User: The target is a DUF1659 domain-containing protein from Bacillaceae: MAISNPFDTNVQLVFDAGVDGEGKPVFKKRTYSNFKTDSTPDQIYQVAQALSSLNNLPLYSVQRVDKHEIVE

The starting antibody Fv is: VH: QVQLVQSGGGLVQPGGSLRVSCAASGFTLNDYYMDWVRQAPGKGFEWVGRSKNKADNYTTEYAASVRGRFTISRHTSEDLLYLELNTVKTEDTAVYFCAREQPDSFGSGFLLTGFDIWGQGTMVTVSS VL: DIQMTQSPSSVSASVGDRVIITCRASQGDGIDVAWYQQKPGRAPRLLIYDAIYLQSGVPSRFSGRGSGTEFTLTINSLQPEDFATYYCQQNEVVPLTFGGGTKVEIK

In silico complex, binder last:
């Protein structure tokens, strides 16, 4: 019986950074690789909102990327 | 098959001029930001400049080391990208690569994520 | 300009070894990077984009991590075809800049 073991949780945040001098939308992406694999969606979103407040940029999206090892 | 095939290059004297060409096949060049990146013999990479896509009017940006001397242009109907090297110096000696910018996987547009397709490289030697 | 400092500059390793390559940006909070593999006389190959995503066709033994200004590329079980030079690249701020490279050599 194969099982799936989480071993790495990464969070990618995209912030709305306004527009450039040509009026084109600008985004900033930040990757954070130090999340515990058992982090909840609420915990992740609270961190994302805190980071949005600190950098004063609106949060555009929050993505969670998990890596798993498949073992027998 | 998606690929970039380069041509041109060779030996040029200091102060001279040279053109390197990059031909796209398997994709429409006009849809992509395209870059030139150079690698001096035995060294790492230096970004040379960028041509934006059709949606952004093909505007260009250059590294300070080449601004005013190099020109990036396109033949838009033929899927060709050019680098014109003018007033060349010995420090311009390098292999020149054209590279395609991979768009953001988010679908949000305009974040460069990396160069997913590279030309094979073209050697330019500046020597008297 | 953002300087990308890559370490080590070279590593001598055997097939099956775990290899870790580090890249540090001189400034910028949360700069994302791409990782490339280059073999002699060849163009670079994109391995990792957005710090953590494998490019299509890249073996899963390659992985990327990063936070803030520090990023790593890990090769989890080195194979004969992995002996090459590896470069990181920041792609958020013009001028785009590369790390100095890490040569992975057979022991």
């Amino acid at each position: 019986m194969a099982i799936s073991n989480p071993f790495d949780t990464n969070v990618q945040l995209v912030f709305d950074a306004g527009v450039d001098g040509e009026g084109k939308p600008v985004f900033k992406k930040r990757t954070y690789s130090n999340f515990k694999t058992d982090s909840t969606p609420d915990q992740i979103y609270q961190v994302a909102q805190a980071l949005s407040s600190l950098n004063n940029l609106p949060l555009y999206s929050v993505q969670r990327v998990d890596k798993h090892e498949i073992v027998e | 098959q998606v690929q970039l095939v380069q041509s041109g290059g060779g030996l040029v004297q200091p102060g001279g001029s040279l053109r390197v060409s990059c031909a796209a096949s398997g994709f429409t060049l006009n849809d992509y930001y395209m870059d030139w990146v150079r690698q001096a013999p035995g060294k790492g990479f230096e970004w040379v400049g960028r041509s934006k896509n059709k949606a952004d009017n093909y505007t260009t940006e250059y590294a300070a080391s080449v601004r005013g001397r190099f020109t990036i242009s396109r033949h838009t109907s033929e899927d060709l990208l050019y680098l014109e090297l003018n007033t060349v110096k010995t420090e311009d000696t390098a292999v020149y690569f054209c590279a395609r910018e991979q768009p953001d996987s988010f679908g949000s547009g305009f974040l460069l994520t990396g160069f997913d397709i590279w030309g094979q490289g073209t050697m330019v030697t500046v020597s008297s | 300009d953002i300087q990308m400092t890559q370490s080590p500059s070279s590593v001598s390793a055997s097939v099956g070894d775990r290899v870790i390559i580090t890249c540090r940006a001189s400034q910028g909070d949360g700069i994302d990077v791409a990782w490339y593999q280059q073999k002699p006389g060849r163009a670079p190959r994109l391995l990792i984009y957005d710090a953590i995503y494998l490019q299509s066709g890249v073996p899963s033994r390659f992985s990327g991590r990063g936070s803030g200004t520090e990023f790593t590329l890990t090769i989890n079980s080195l194979q004969p075809e992995d002996f090459a030079t590896y470069y990181c690249q920041q792609n958020e701020v013009v001028p785009l800049t590369f790390g100095g490279g890490t040569k992975v050599e057979i022991k």

How does it sit?

Model: Numbering each chain sequentially, heavy CDR-H3 covers a strand surface: Phe106 meets target Val14 and Gln63, and Leu111 meets Phe27 and Lys29. Light Asp50 and Glu92 form salt bridges with target Lys29 and Arg30, while light framework Arg65 and Gly66 hold Ser33. The structures and all effects on binding here come from calculation, not experiment.

User: What does light D32N do?

Model: It is predicted to boost binding, and this mutant becomes the working design. In CDR-L1, Asp32 hydrogen-bonds to target Thr31, whereas Asn32 makes no lasting contact. The contacts therefore don't explain the gain.

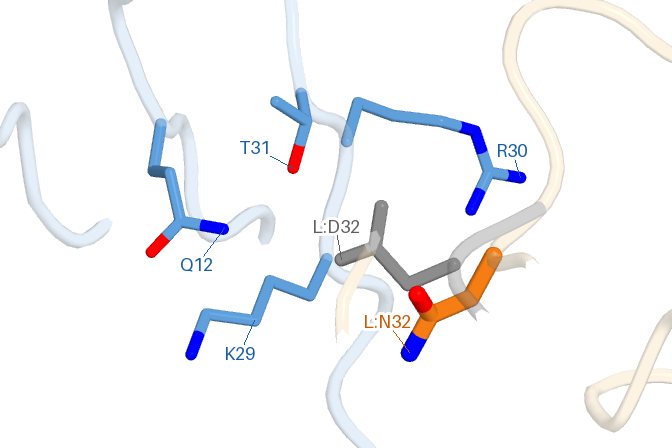
Light D32N near target Lys29, Arg30 and Thr31, with the old side chain gray, the new one orange and the target blue. Only one of the repeated predictions is pictured each time, with dashes for its possible hydrogen bonds; the text counts only contacts that most of the models share.

User: And light D29N, in the same loop?

Model: The calculation strongly disfavors it. Asp29 forms a salt bridge with target Arg30, which a neutral amide cannot keep. That may matter, but the mutant has no reliable docked structure to inspect.

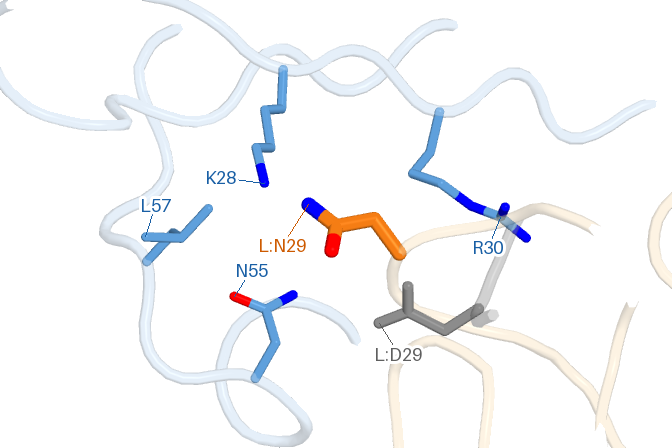
Light D29N near target Lys28, Arg30 and Asn55.

User: What about heavy D56Y with light D29E/G30V?

Model: This is predicted to diminish binding. Beforehand, heavy Asp56 in CDR-H2 pairs with target Lys24, light Asp29 pairs with Arg30, and light Gly30 makes a backbone hydrogen bond to Arg30. The mutant's placement is uncertain, and no substitution can be singled out.

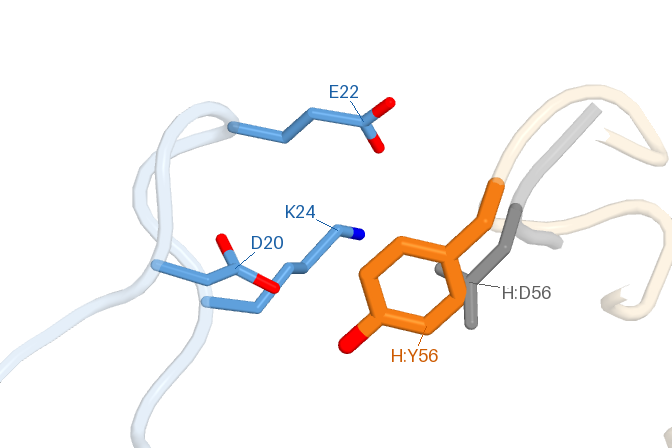
Heavy D56Y near target Asp20, Glu22 and Lys24.

User: Heavy P103A with light V93D?

Model: The pair is strongly favored by the calculation and joins the working design. Light Val93 in CDR-L3 has no steady partner, but Asp93 forms a salt bridge with target Lys28. Heavy position 103 makes no stable contact either way. Elsewhere, heavy Phe110 gains contact with target Lys24 and a backbone bond to Phe27, while heavy Asp104 loses its bridge to Lys29. The new charge pair plausibly helps, though the alanine may contribute by reshaping CDR-H3.

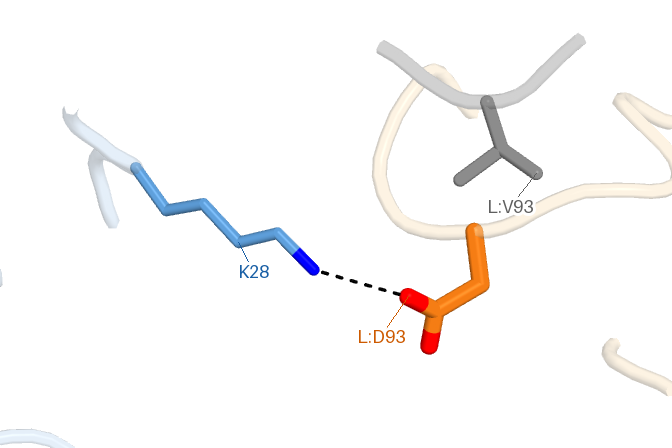
Light V93D beside target Lys28.

User: How does light D29Y fare?

Model: It is predicted to diminish binding sharply. Tyr29 keeps the backbone bond that Asp29 now makes to target Arg30. However, heavy Phe106 leaves target Val14, Phe27 and Tyr60, and heavy Phe110 moves onto Val14 and Lys29. The bulky ring may disturb the fit across both chains.

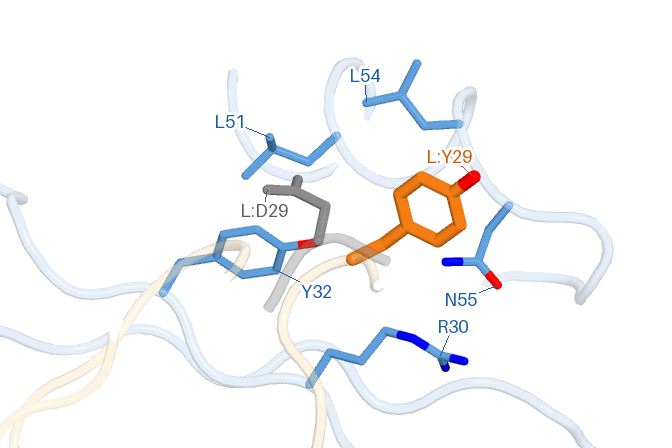
Light D29Y near target Arg30, Tyr32 and Leu54.

User: Heavy F106A with light G30R?

Model: The calculation disfavors these by a wide margin. Heavy Phe106 nestles against target Val14, Phe27, Tyr60, Ser61 and Gln63, a patch too broad for alanine to cover. Light Gly30 only grazes target Arg30 and Tyr32, and arginine would add bulk and like charge there. Either could hurt, and the mutant cannot be placed with confidence.

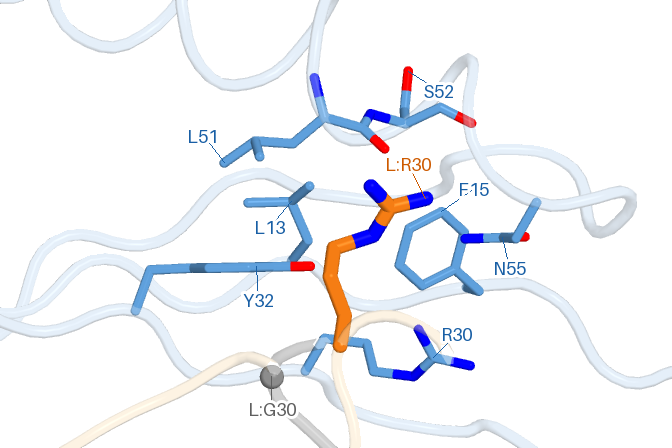
Light G30R laid onto the earlier design's pose, near target Arg30, Tyr32 and Leu51.

User: What does heavy F106S do alone?

Model: A large drop in binding is predicted. Ser106 keeps none of the ring's contacts, and heavy Phe110 shifts toward target Val14 and Lys29, losing Lys24 and its backbone bond to Phe27. This single substitution suggests that Phe106 anchors the loop by burying a largely hydrophobic patch.

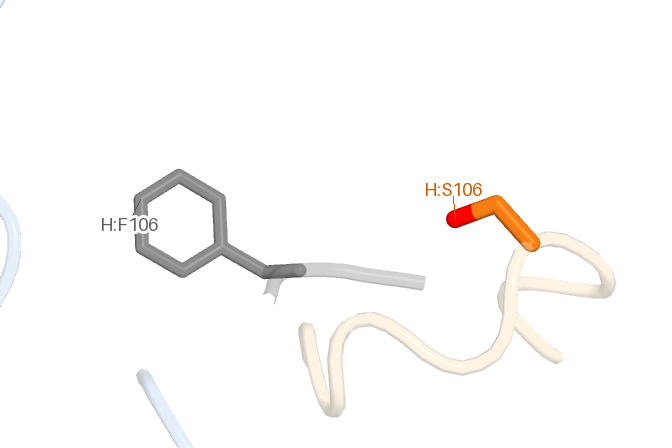
Heavy F106S, with the old binder laid onto the new pose and no target residue close enough to draw.

User: Light D50G/I52Y, in CDR-L2?

Model: That mutant is heavily disfavored by the calculation. Asp50 lies against target Lys29, pairs with its charge and makes a backbone bond to Thr31, while Ile52 rests on Asn10, Thr31 and Val65. Glycine removes the charge and tyrosine may crowd the strands, but no dependable structure emerges to confirm either.

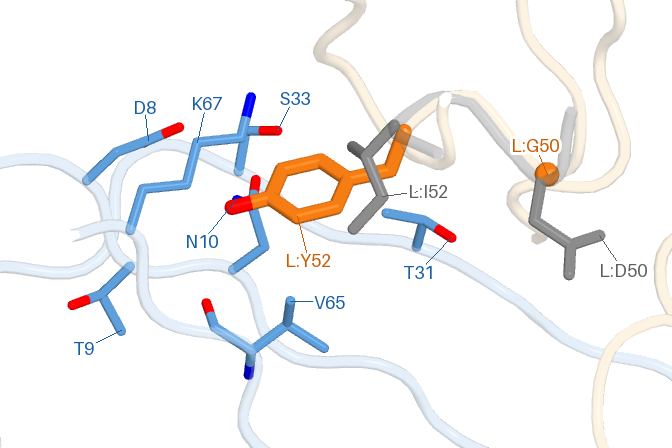
Light D50G/I52Y laid onto the earlier design's pose, near target Asn10, Thr31 and Val65.

User: Heavy E101M/L111I with light V94P?

Model: Together they are predicted to boost binding, giving a new working design. Heavy Ile111 touches target Phe27 and Lys29 just as leucine does. Heavy 101 and light 94 have no persistent target contact before or after, and heavy Ala55 gains one with target Asp20. Better loop shape could be responsible, but the contacts say little about which substitution helps.

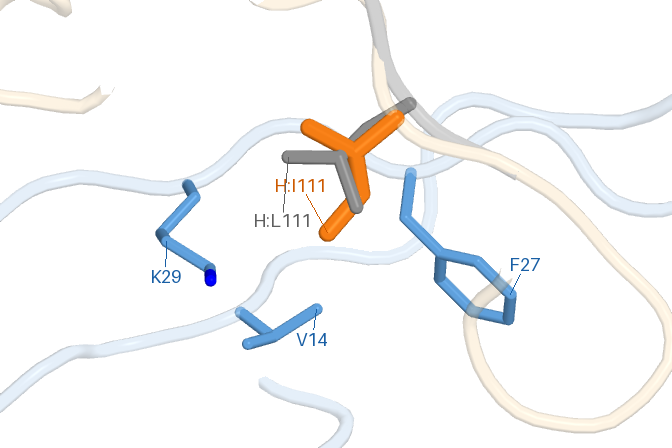
Heavy L111I near target Val14, Phe27 and Lys29.

User: Light Y53E?

Model: Predicted binding is essentially unchanged, so the working design keeps Tyr53. Glutamate preserves this CDR-L2 position's hydrogen bond to target Gln12 but loses the ring's packing against it. The ring appears dispensable when a polar partner remains.

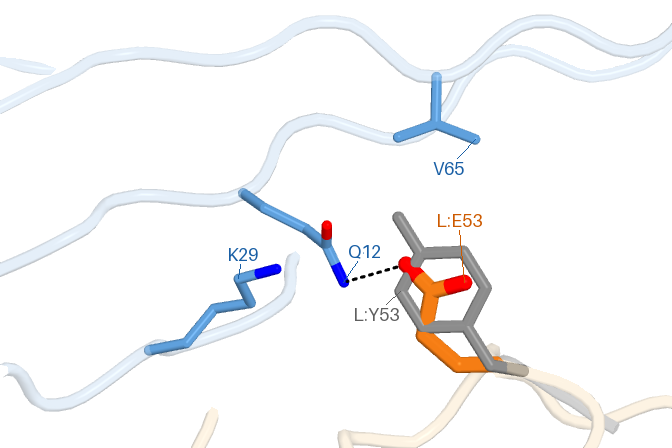
Light Y53E near target Gln12, Lys29 and Val65.

User: Heavy D56S with light D50V?

Model: These are predicted to diminish binding greatly. Heavy Asp56 now touches target Asp20 and hydrogen-bonds to the Gly21 backbone, while light Asp50 pairs with Lys29. Valine cannot supply that salt bridge, but with both acids gone and the docking uncertain, the cause stays open.

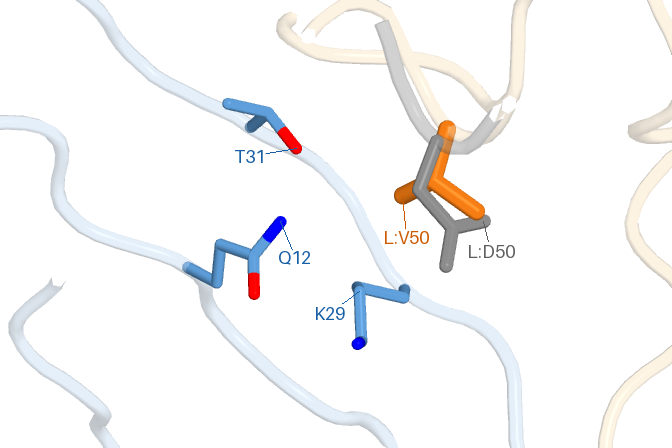
Light D50V laid onto the earlier design's pose, near target Gln12, Lys29 and Thr31.

User: Heavy S108P with light D50N?

Model: The calculation comes down firmly against them. Light Asn50 loses the aspartate's hold on target Lys29 and Thr31, and the antibody shifts. Heavy Ser108 only brushes target Lys24 and Pro25, whereas Pro108 lands on Gln43. Light Glu92 also loses its backbone bond to Lys28. Either the missing charge or a proline-constrained CDR-H3 could drive the move.

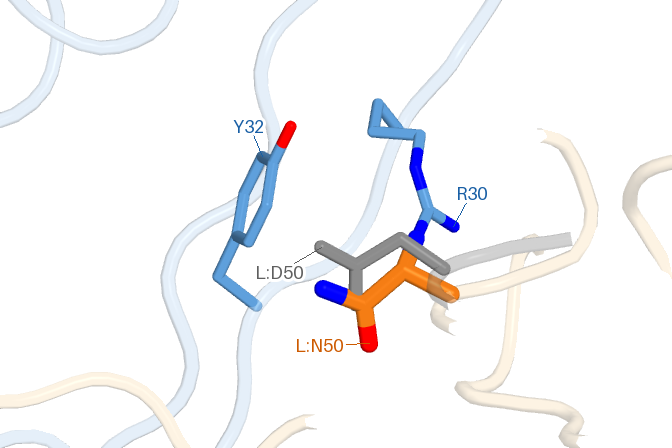
Light D50N near target Arg30 and Tyr32, with the old binder laid onto the new pose.

User: Heavy F110L with light D29Q?

Model: Binding is predicted to diminish substantially. Heavy Leu110 keeps the backbone bonds to target Pro25 and Phe27 but loses the ring's contacts with Asp20, Lys24 and Val26. Light Gln29 trades the aspartate's current contact with target Leu54 for Arg30 and Tyr32, and light Asp50 loses Lys29. The new contacts apparently cannot offset these losses.

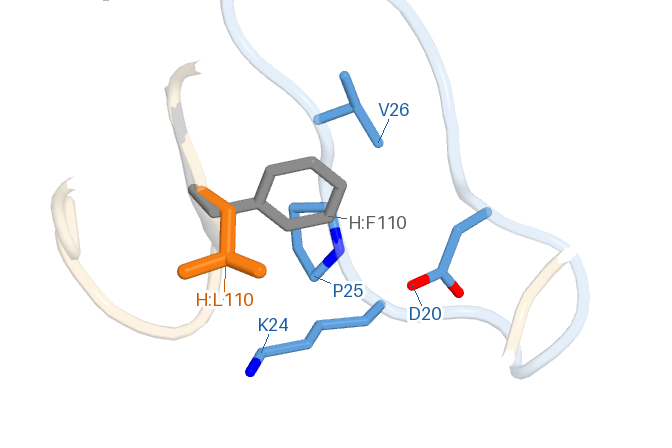
Heavy F110L near target Asp20, Lys24, Pro25 and Val26.

User: Heavy A55P/F110Y with light I52S?

Model: The combination is disfavored by the calculation. Heavy Tyr110 keeps the phenylalanine's contacts and adds a hydrogen bond to target Asp20. Heavy Pro55 retains target Gly21 and Glu22, but both it and heavy Asp56 lose Asp20. Light Ser52 only skims target Asn10 and Thr31, where isoleucine sits snugly. Lost packing may outweigh the added bond, so tyrosine itself is not ruled out.

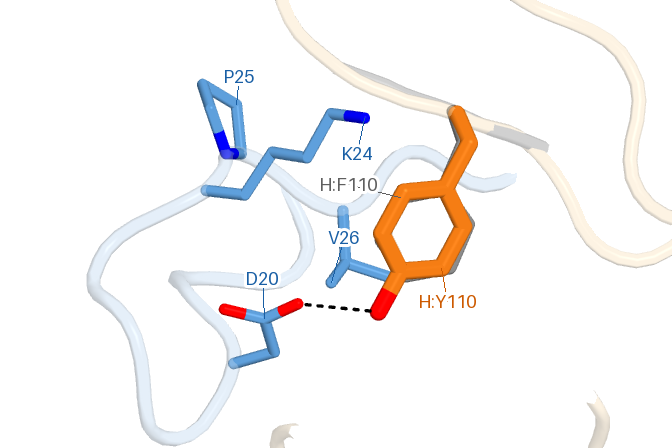
Heavy F110Y near target Asp20, Lys24, Pro25 and Val26.

User: Heavy F106R/S108Y?

Model: The prediction is for much diminished binding. Arg106 finds no steady partner. Tyr108, replacing a serine with little contact, takes over target Phe27, Tyr60, Ser61 and Gln63, but not Val14. Heavy Ala55 and Asp56 lose target Asp20, and heavy Phe110 loses Lys24. Filling the patch from another position seems to pull the neighboring contacts out of place.

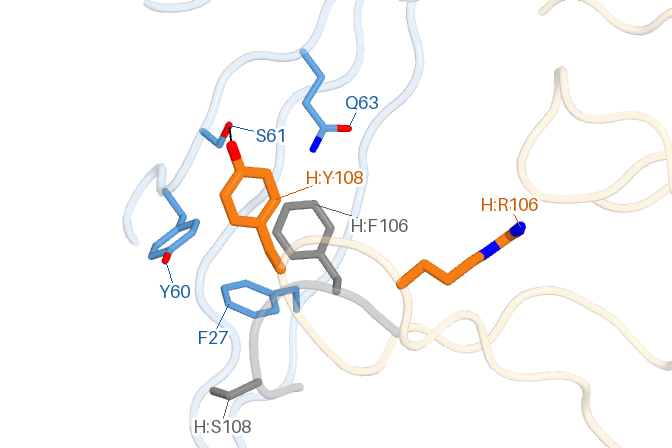
Heavy F106R/S108Y near target Phe27, Tyr60, Ser61 and Gln63, with the old binder laid onto the new pose.

User: Light I31E/D50Y/E92Q?

Model: The calculation strongly disfavors this mutant. Glu31 forms a salt bridge with target Arg30, which Ile31 hardly reaches. However, Gln92 gives up the existing bridge to Arg30 and the backbone bond to Lys28, though it still touches that lysine. Tyr50 stays against target Lys29 and Thr31 without the charge pairing. The new bridge probably cannot replace those removed.

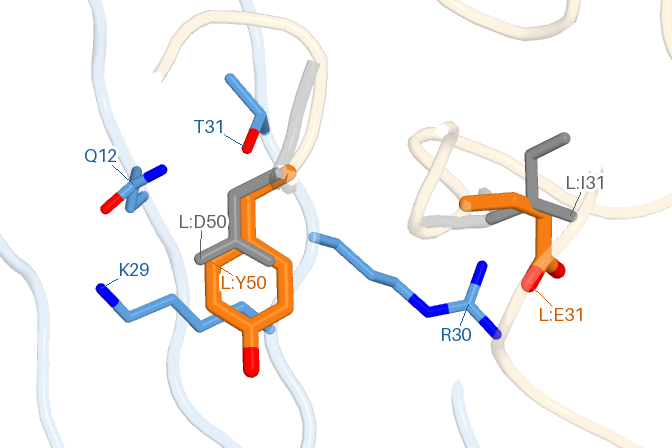
Light I31E/D50Y near target Lys29, Arg30 and Thr31.

User: Which design comes out best?

Model: The one carrying heavy E101M/P103A/L111I and light D32N/V93D/V94P. It has a confidently modelled interface and is predicted to bind far better than the start: VH: QVQLVQSGGGLVQPGGSLRVSCAASGFTLNDYYMDWVRQAPGKGFEWVGRSKNKADNYTTEYAASVRGRFTISRHTSEDLLYLELNTVKTEDTAVYFCARMQADSFGSGFILTGFDIWGQGTMVTVSS VL: DIQMTQSPSSVSASVGDRVIITCRASQGDGINVAWYQQKPGRAPRLLIYDAIYLQSGVPSRFSGRGSGTEFTLTINSLQPEDFATYYCQQNEDPPLTFGGGTKVEIK

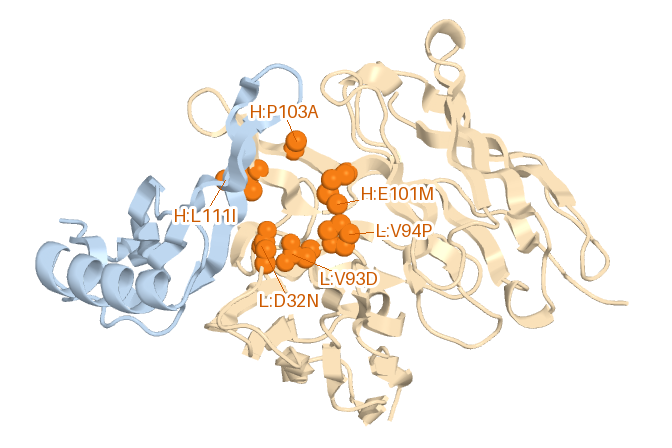
The final complex, with the target pale blue, the binder pale orange and side chains that differ from the start as orange spheres.

User: What does this target want from a binder?

Model: The predictions favor acids facing its basic strand: light Asp93 at Lys28, Asp50 at Lys29 and Glu92 at Arg30. Beside these, they favor hydrophobic cover from CDR-H3, with heavy Phe106 on target Val14, Phe27 and Tyr60, an aromatic at 110 along Lys24 and Val26, and an aliphatic residue at 111. Heavy Ala55 and Asp56 hold the target's Gly21 loop, and light Ile52, Arg65 and Gly66 hold the region around Thr31 and Ser33. Light 32 does better as asparagine, and light 53 accepts tyrosine or glutamate.

The calculations argue against a small polar residue at heavy 106 and against replacing light Asp29, whose partners vary but whose tested replacements all come with losses. Every mutant lacking light Asp50 also fares badly, although each carries other substitutions.